User: A histidine sits in a loop at this binding site, just ahead of a helix. The target is a PTS EIIB type-4 domain-containing protein from the Terrabacteria group.

Target sequence: MITLVRCDDRLIHGQTMTVVVKINHIQDIIVVDNLTASNSILKAVFKTAVPANMKAGVYTVDEAVPKIEAALANDVPTLVLMKTPVTYRDLLEKVPELPLELNVGPVSKRKGTTEVHPAAHLLPDEAQAIKDVVAKGAHVYFQQIPSQPVVEWNDVKDRF

Starting minibinder: NIIEQLLEQYASEGPGDEEDIEENFNISYRAMKAFGVSKAEAAIFADRFLDSFDEKYVTEKVREYVYRKIREYQ

Folding the sequences together gives this model.
């Protein structure tokens, strides 16, 4: 069971473990990032970030497909976690059964970004990825933690 | 190397609150143990980790947590 699909540019970090995992009762984490998956040190770090009763795996987009399909077919509460909406678009193309809902959490300001939420900043290609998945029926919203107001894509889309 | 990777990953400007800093250190601590980082290098990491944050977030509670973990290292 995929409980949440989320963007967070730091992937598994303190906020993930202290808030997101607890509130959503997450048991498994599927991290999807091509560059991170090629970094054997970071893969091991993320696997040690979860307690022994949880699992975390780090995958390329292609490697994540069978893992996501397995999570869709079981009852284990699973977080699918990535850095960017571009990855969500790539996954949705390969796994049409992926939930049509994307929570965009923290995404840091970088050169050329536009702010859409106090915690979230998008490059033009990231915004285009959101436009593409919304055209396919996805609901995209910005919220770092549940205590903060939700910002809907429709409220900020004209900034692009 | 693992120390530079951990600093890049978990030491950053504008953390959340004290719990976020403490959990980021805890994640780093577990990784350092898994990779066989020496106590001496872990202590250097702890100093560099704390120095990376705005001083207003590095409270006495946070410092005490970090250095207690280092005393218990290995």
């Amino acid at each position: 069971m995929i409980t949440l699909v989320r963007c967070d540019d730091r992937l598994i970090h303190g906020q993930t473990m202290t808030v997101v995992v607890k509130i959503n009762h997450i048991q498994d984490i599927i991290v999807v990032d091509n560059l991170t998956a090629s970094n054997s040190i970071l893969k091991a770090v993320f696997k040690t970030a979860v307690p022994a009763n949880m699992k975390a795996g780090v995958y390329t987009v292609d490697e994540a497909v069978p893992k996501i399909e397995a999570a869709l077919a079981n009852d284990v509460p699973t977080l699918v976690l990535m850095k960017t909406p571009v990855t969500y678009r790539d996954l949705l193309e390969k796994v049409p059964e992926l939930p049509l809902e994307l929570n965009v959490g923290p995404v840091s300001k970088r050169k050329g970004t536009t702010e859409v939420h106090p915690a979230a900043h998008l490059l033009p290609d990231e915004a285009q990825a959101i436009k593409d998945v919304v055209a396919k029926g996805a609901h995209v919203y910005f919220q770092q933690i549940p205590s903060q107001p939700v910002v809907e894509w429709n409220d900020v889309k004209d900034r692009f | 190397n693992i120390i530079e990777q951990l600093l890049e990953q978990y030491a950053s400007e504008g953390p959340g609150d004290e719990e976020d800093i403490e959990e980021n250190f805890n994640i780093s601590y577990r990784a350092m143990k898994a990779f066989g980082v020496s106590k001496a290098e872990a202590a250097i990491f702890a100093d560099r980790f704390l120095d990376s944050f705005d001083e207003k977030y590095v409270t006495e509670k946070v410092r005490e947590y970090v250095y207690r973990k280092i005393r218990e290292y290995q």

How do they meet?

Advisor: All structures and outcomes here are computed, with no experiment behind them. That histidine, target H13, touches binder Y10 in helix 1 and I27 in helix 2. Both helices also cover a hydrophobic patch formed by target I41, L42, V45 and F46. Each step edits the incumbent, the best design so far.

User: Would Y10E+I27T bind less well than the starting design?

Advisor: Yes, far less well, the prediction says. Binder Y10 hydrogen-bonds to the target's I12 backbone and touches its H13 and V45, while binder I27 meets target H13 and A49. The variant cannot be placed reliably, perhaps because smaller, more polar side chains cover this surface poorly.

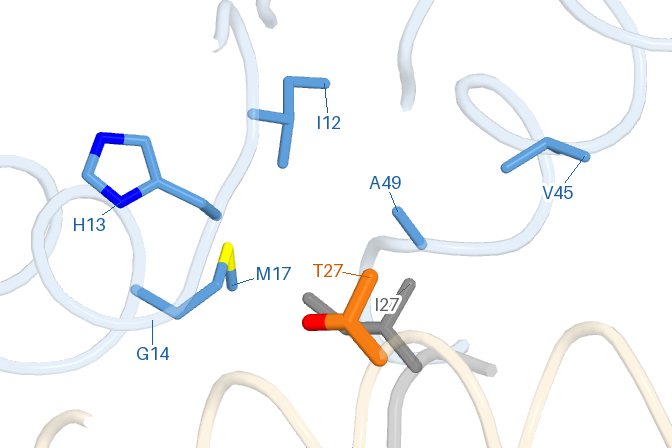
I27T near target H13 and A49, with the old side chain gray, the new one orange and target residues blue. The close-ups each come from a single predicted structure, whose polar contacts are dashed; the discussion ignores those that don't recur across predictions.

User: Does Q9L+E23F make the binder less sticky?

Advisor: Yes, it is predicted to be far less sticky. In helix 1, leucine keeps Q9's contact with target F46 but loses target L42 and a hydrogen bond to the target's R10 backbone. In helix 2, phenylalanine keeps E23's contacts with target G14 and T18 but loses M17. Either edit could be responsible.

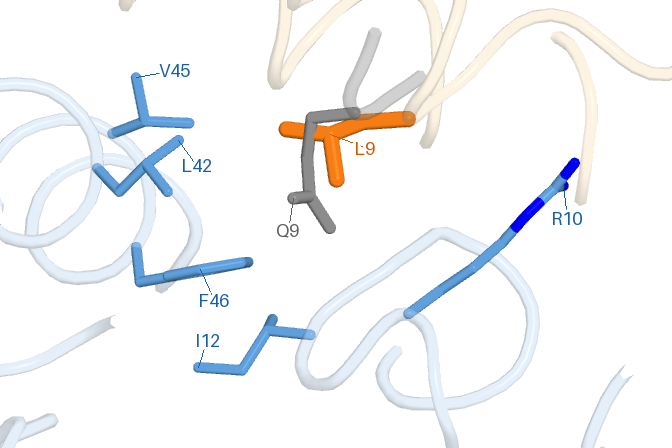
Q9L beside target R10, L42 and F46.

User: Is Y10F likely to hurt the interaction?

Advisor: No, predicted binding stays about the same, and the incumbent stands. The hydrogen bond to target I12 goes with the hydroxyl, but the ring still touches target H13 and V45, suggesting that it is the useful part.

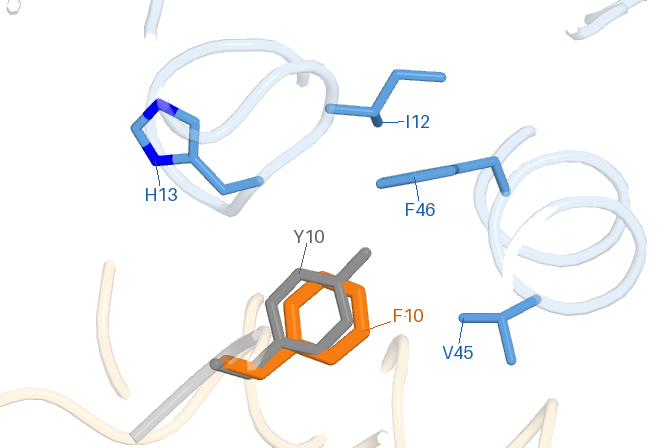
Y10F beside target I12, H13 and V45.

User: Would E23F+R30N bind less well than the incumbent?

Advisor: Yes, modelled binding is weaker. This time F23 retains target G14, M17 and T18. Further along helix 2, however, R30 hydrogen-bonds to the backbone of target T48, A49 and V50, whereas asparagine makes no lasting contact. Its shorter reach may contribute.

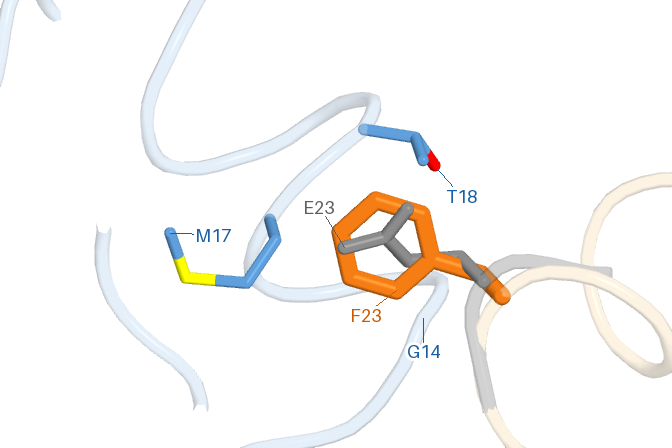
E23F beside target G14, M17 and T18.

User: With Q5W, does the binder become less sticky?

Advisor: Yes, less sticky in the prediction. In helix 1, Q5 hydrogen-bonds to target N39 and touches I41. Tryptophan lies against target L42, V45 and F46 instead, while binder I2, L6 and Q9 lose hydrophobic contacts. The large ring seems to displace its neighbours.

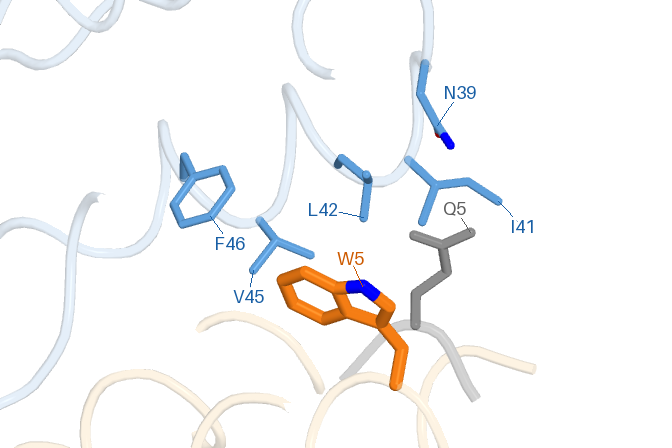
Q5W among target N39, I41, L42, V45 and F46.

User: Is D20E likely to harm the interaction?

Advisor: No, it is predicted to help, and it joins the incumbent. In helix 2, D20 only grazes target G14, Q15 and T18, whereas glutamate rests against the first two. The extra methylene probably supplies reach while preserving the charge.

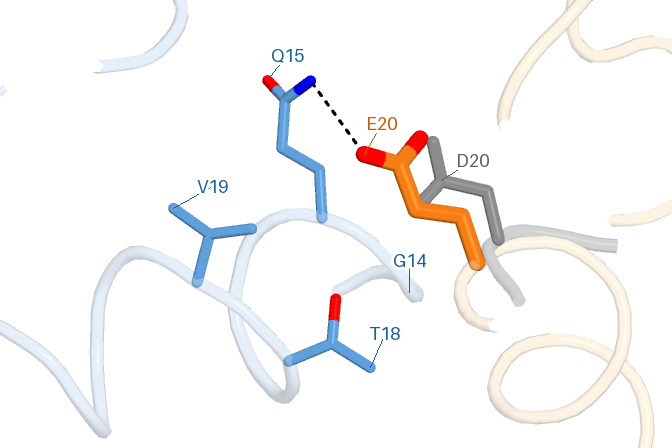
D20E beside target G14, Q15 and T18.

User: Would Y10F+G16I bind less well than this new incumbent?

Advisor: No, it is expected to bind better, and both edits carry forward. F10 again keeps target H13 and V45 without the I12 bond. Binder loop position 16 has no persistent target contact before or after, so the contacts leave the gain unexplained.

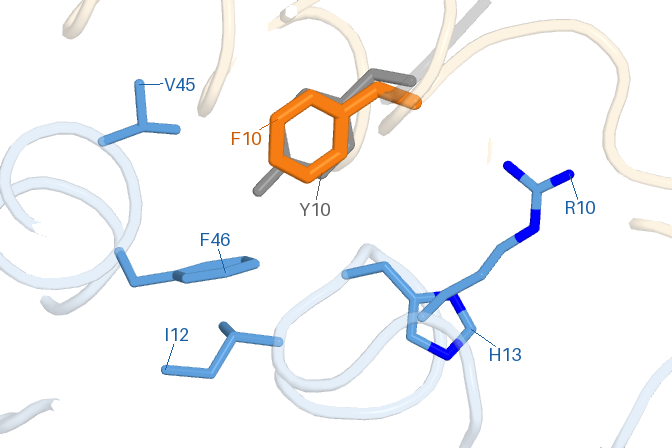
Y10F among target H13, V45 and F46.

User: Does E23T make the binder less sticky?

Advisor: Yes, computed binding weakens. Threonine touches target G14 and T18 but loses M17, probably because it is shorter than glutamate.

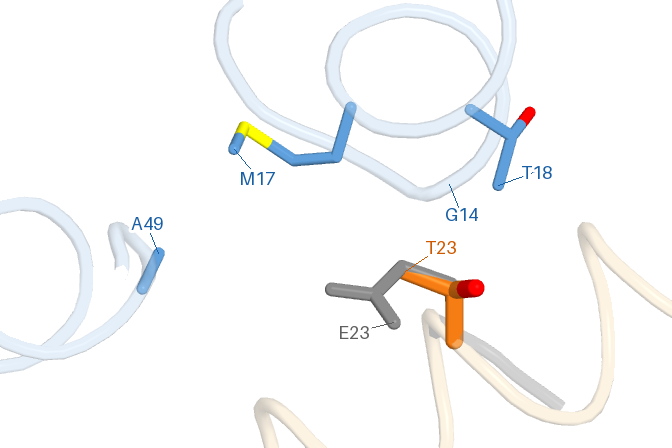
E23T near target G14, M17 and T18.

User: Is R30K+K61S likely to hurt?

Advisor: No, the pair is predicted to help, and both edits enter the incumbent. K30 keeps arginine's hydrogen bonds to the backbone of target T48 and A49 and adds packing against A49. Binder position 61, in helix 4, has no stable target contact either way. Lysine may fit more snugly, but neither edit is tested alone.

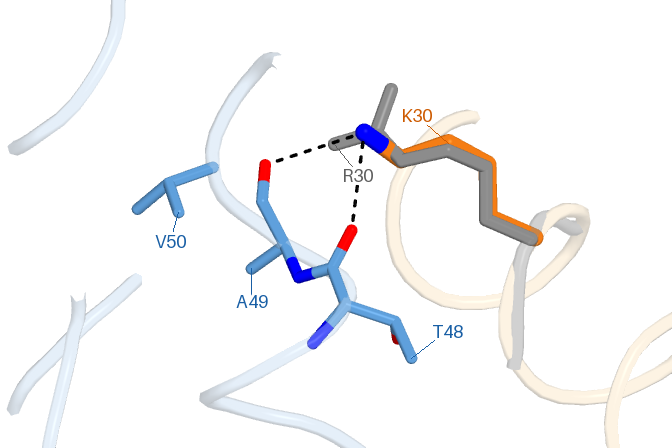
R30K beside target T48, A49 and V50.

User: Would A31I+D47R bind less well?

Advisor: Yes, predicted binding is far weaker. In helix 2, A31 touches target V45, and isoleucine adds target T48. Binder position 47, in helix 3, engages the target in neither form. New contacts appear elsewhere, but binder I2 loses target I41, Q5 its bond to target N39, and Q9 its contact with target L42.

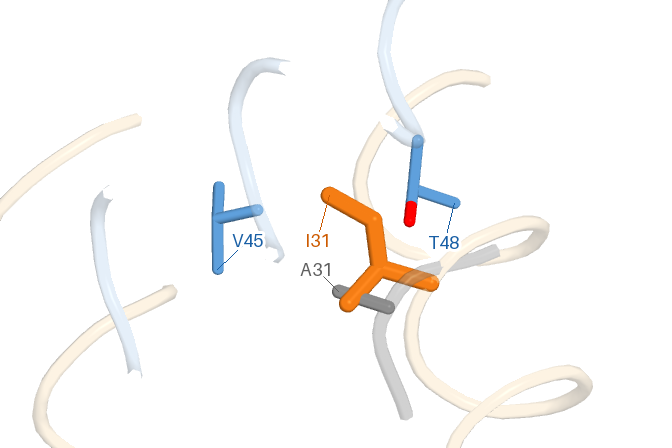
A31I beside target V45 and T48.

User: With G14E+A31I, is the binder less sticky?

Advisor: Yes, far less sticky as modelled. Binder loop position 14 holds no target contact either way, and I31 again adds target T48. Despite new bonds to target R10, helix 1 loses contacts with target N39, I41 and V45. Both pairs share A31I, suggesting that its bulk disturbs helix 1, though the partner edits may contribute.

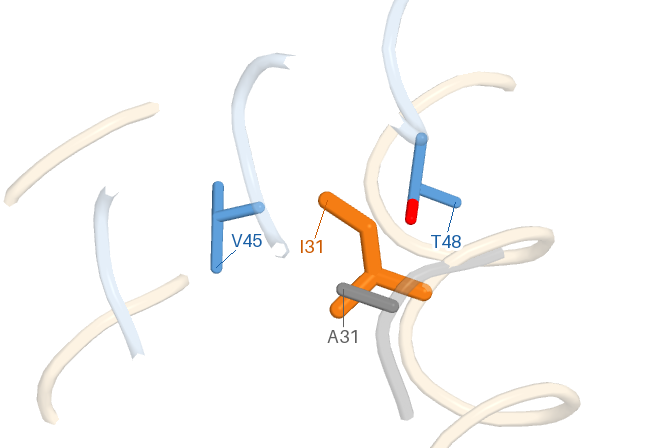
A31I with target V45 and T48.

User: Is E23D+N24F likely to damage the interaction?

Advisor: Yes, a large loss is predicted. D23 gives up target M17 and T18 while bonding to target H13 and G14. Its helix 2 neighbour trades asparagine's bond to the target's G14 backbone for packing against target R10 and H13. The binder shifts, and its F10 leaves target H13 and V45, which may outweigh the new contacts.

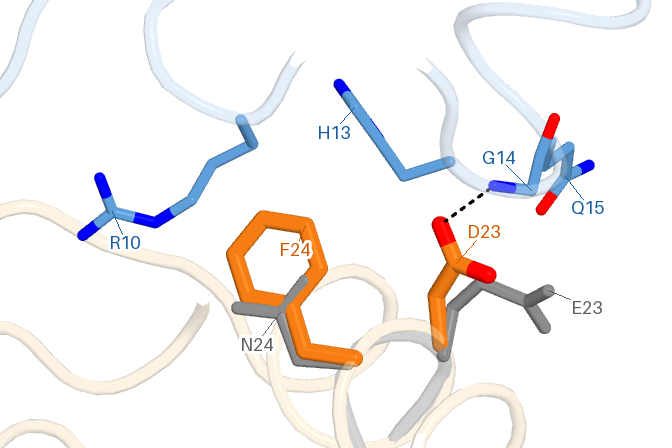
E23D+N24F near target R10, H13 and G14, with the old binder overlaid on the new pose.

User: Would N24D bind less well than the incumbent?

Advisor: Yes, less well by prediction. Aspartate keeps the bond to the target's G14 backbone, and binder E20 gains one to target Q15. However, binder Q9 and E13 lose contacts with target R10, and F10 with target V45. Another negative charge near binder E20 and E23 may unsettle the fit.

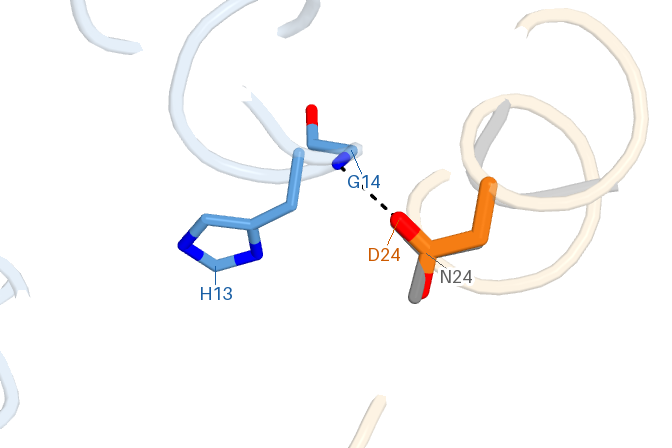
N24D beside target H13 and G14.

User: Does E23A leave the binder less sticky?

Advisor: Yes, it is expected to be less sticky. Alanine keeps target G14 but loses M17 and T18, and binder Q9, A11 and E13 lose contacts with target R10. Glutamate may therefore steady more than its immediate surroundings.

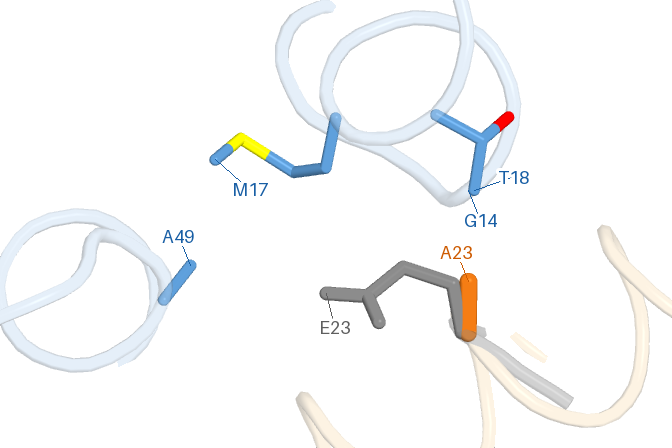
E23A near target G14, M17 and T18.

User: Is E23L likely to hurt the interaction?

Advisor: Yes, it is predicted to hurt greatly. Of glutamate's partners, leucine keeps only target T18. Hydrogen bonds from binder A11 to target R10 and binder E13 to target H13 also vanish. A branched hydrocarbon appears to be a poor substitute for a flexible chain with a charged tip.

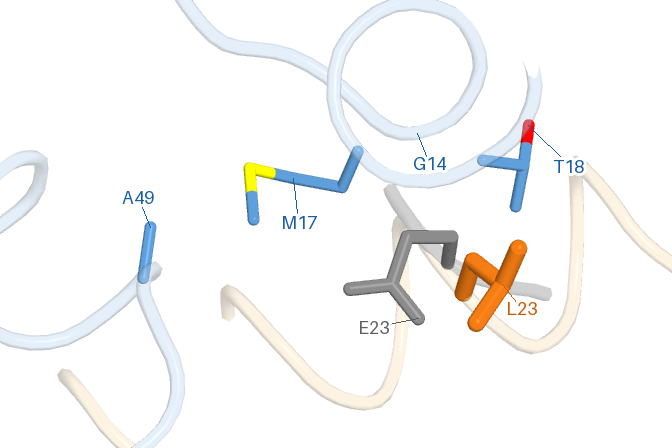
E23L near target G14, M17 and T18.

User: Would Q9W+A11Y bind less well?

Advisor: Yes, modelled binding is far weaker. W9 keeps a bond to the target's R10 backbone and adds packing against target R10, L11 and K83, while Y11, in the binder's loop, touches and bonds to target R10. Yet both positions lose the bonds their own backbones make to that arginine, and binder E13 loses target R10 and H13. The rings may crowd the loop.

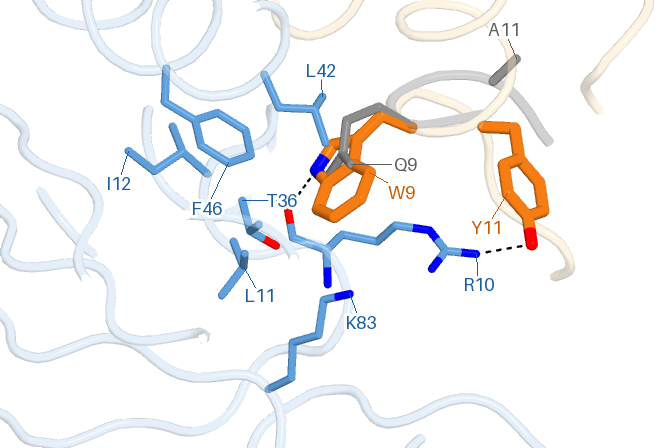
Q9W+A11Y among target R10, L11, L42, F46 and K83.

User: Which design is best overall?

Advisor: The incumbent carrying Y10F+G16I+D20E+R30K+K61S, which is predicted to bind far better than the start, with a confidently modelled interface.

Final sequence: NIIEQLLEQFASEGPIDEEEIEENFNISYKAMKAFGVSKAEAAIFADRFLDSFDEKYVTESVREYVYRKIREYQ

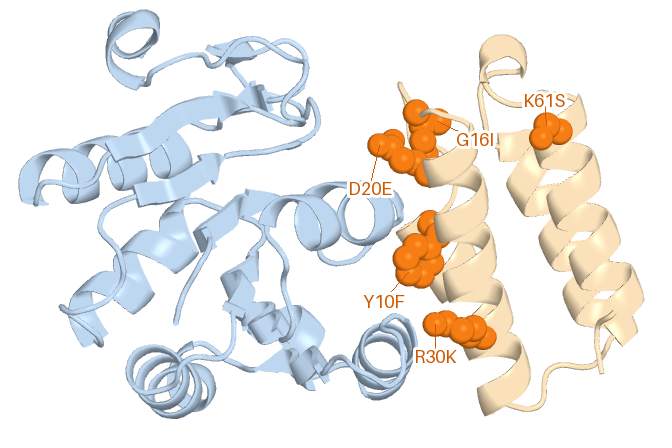
The final complex, with the target pale blue, the binder pale orange and side chains that differ from the start as orange spheres.

User: What does this target want from a binder?

Advisor: The predictions favor covering the target's hydrophobic helix with binder I2, L6, I27, F35 and a small A31, plus an aromatic ring at binder position 10 against target H13 and V45.

Around that core, they favor polar side chains with suitable reach: binder Q5 for target N39, and binder Q9, N24 and K30 for the target backbone at R10, G14 and T48/A49 respectively. Glutamate suits binder positions 20 and 23, along the helix starting at target G14. Binder A11 and E13 hold the target's histidine loop, and binder E19 forms a salt bridge with target K22.

They disfavor replacing binder E23, putting tryptophan at position 5 or adding a negative charge at 24. On evidence from paired edits only, they also disfavor extra bulk at binder positions 9, 11, 24 and 31, where new contacts tend to come at the expense of existing ones.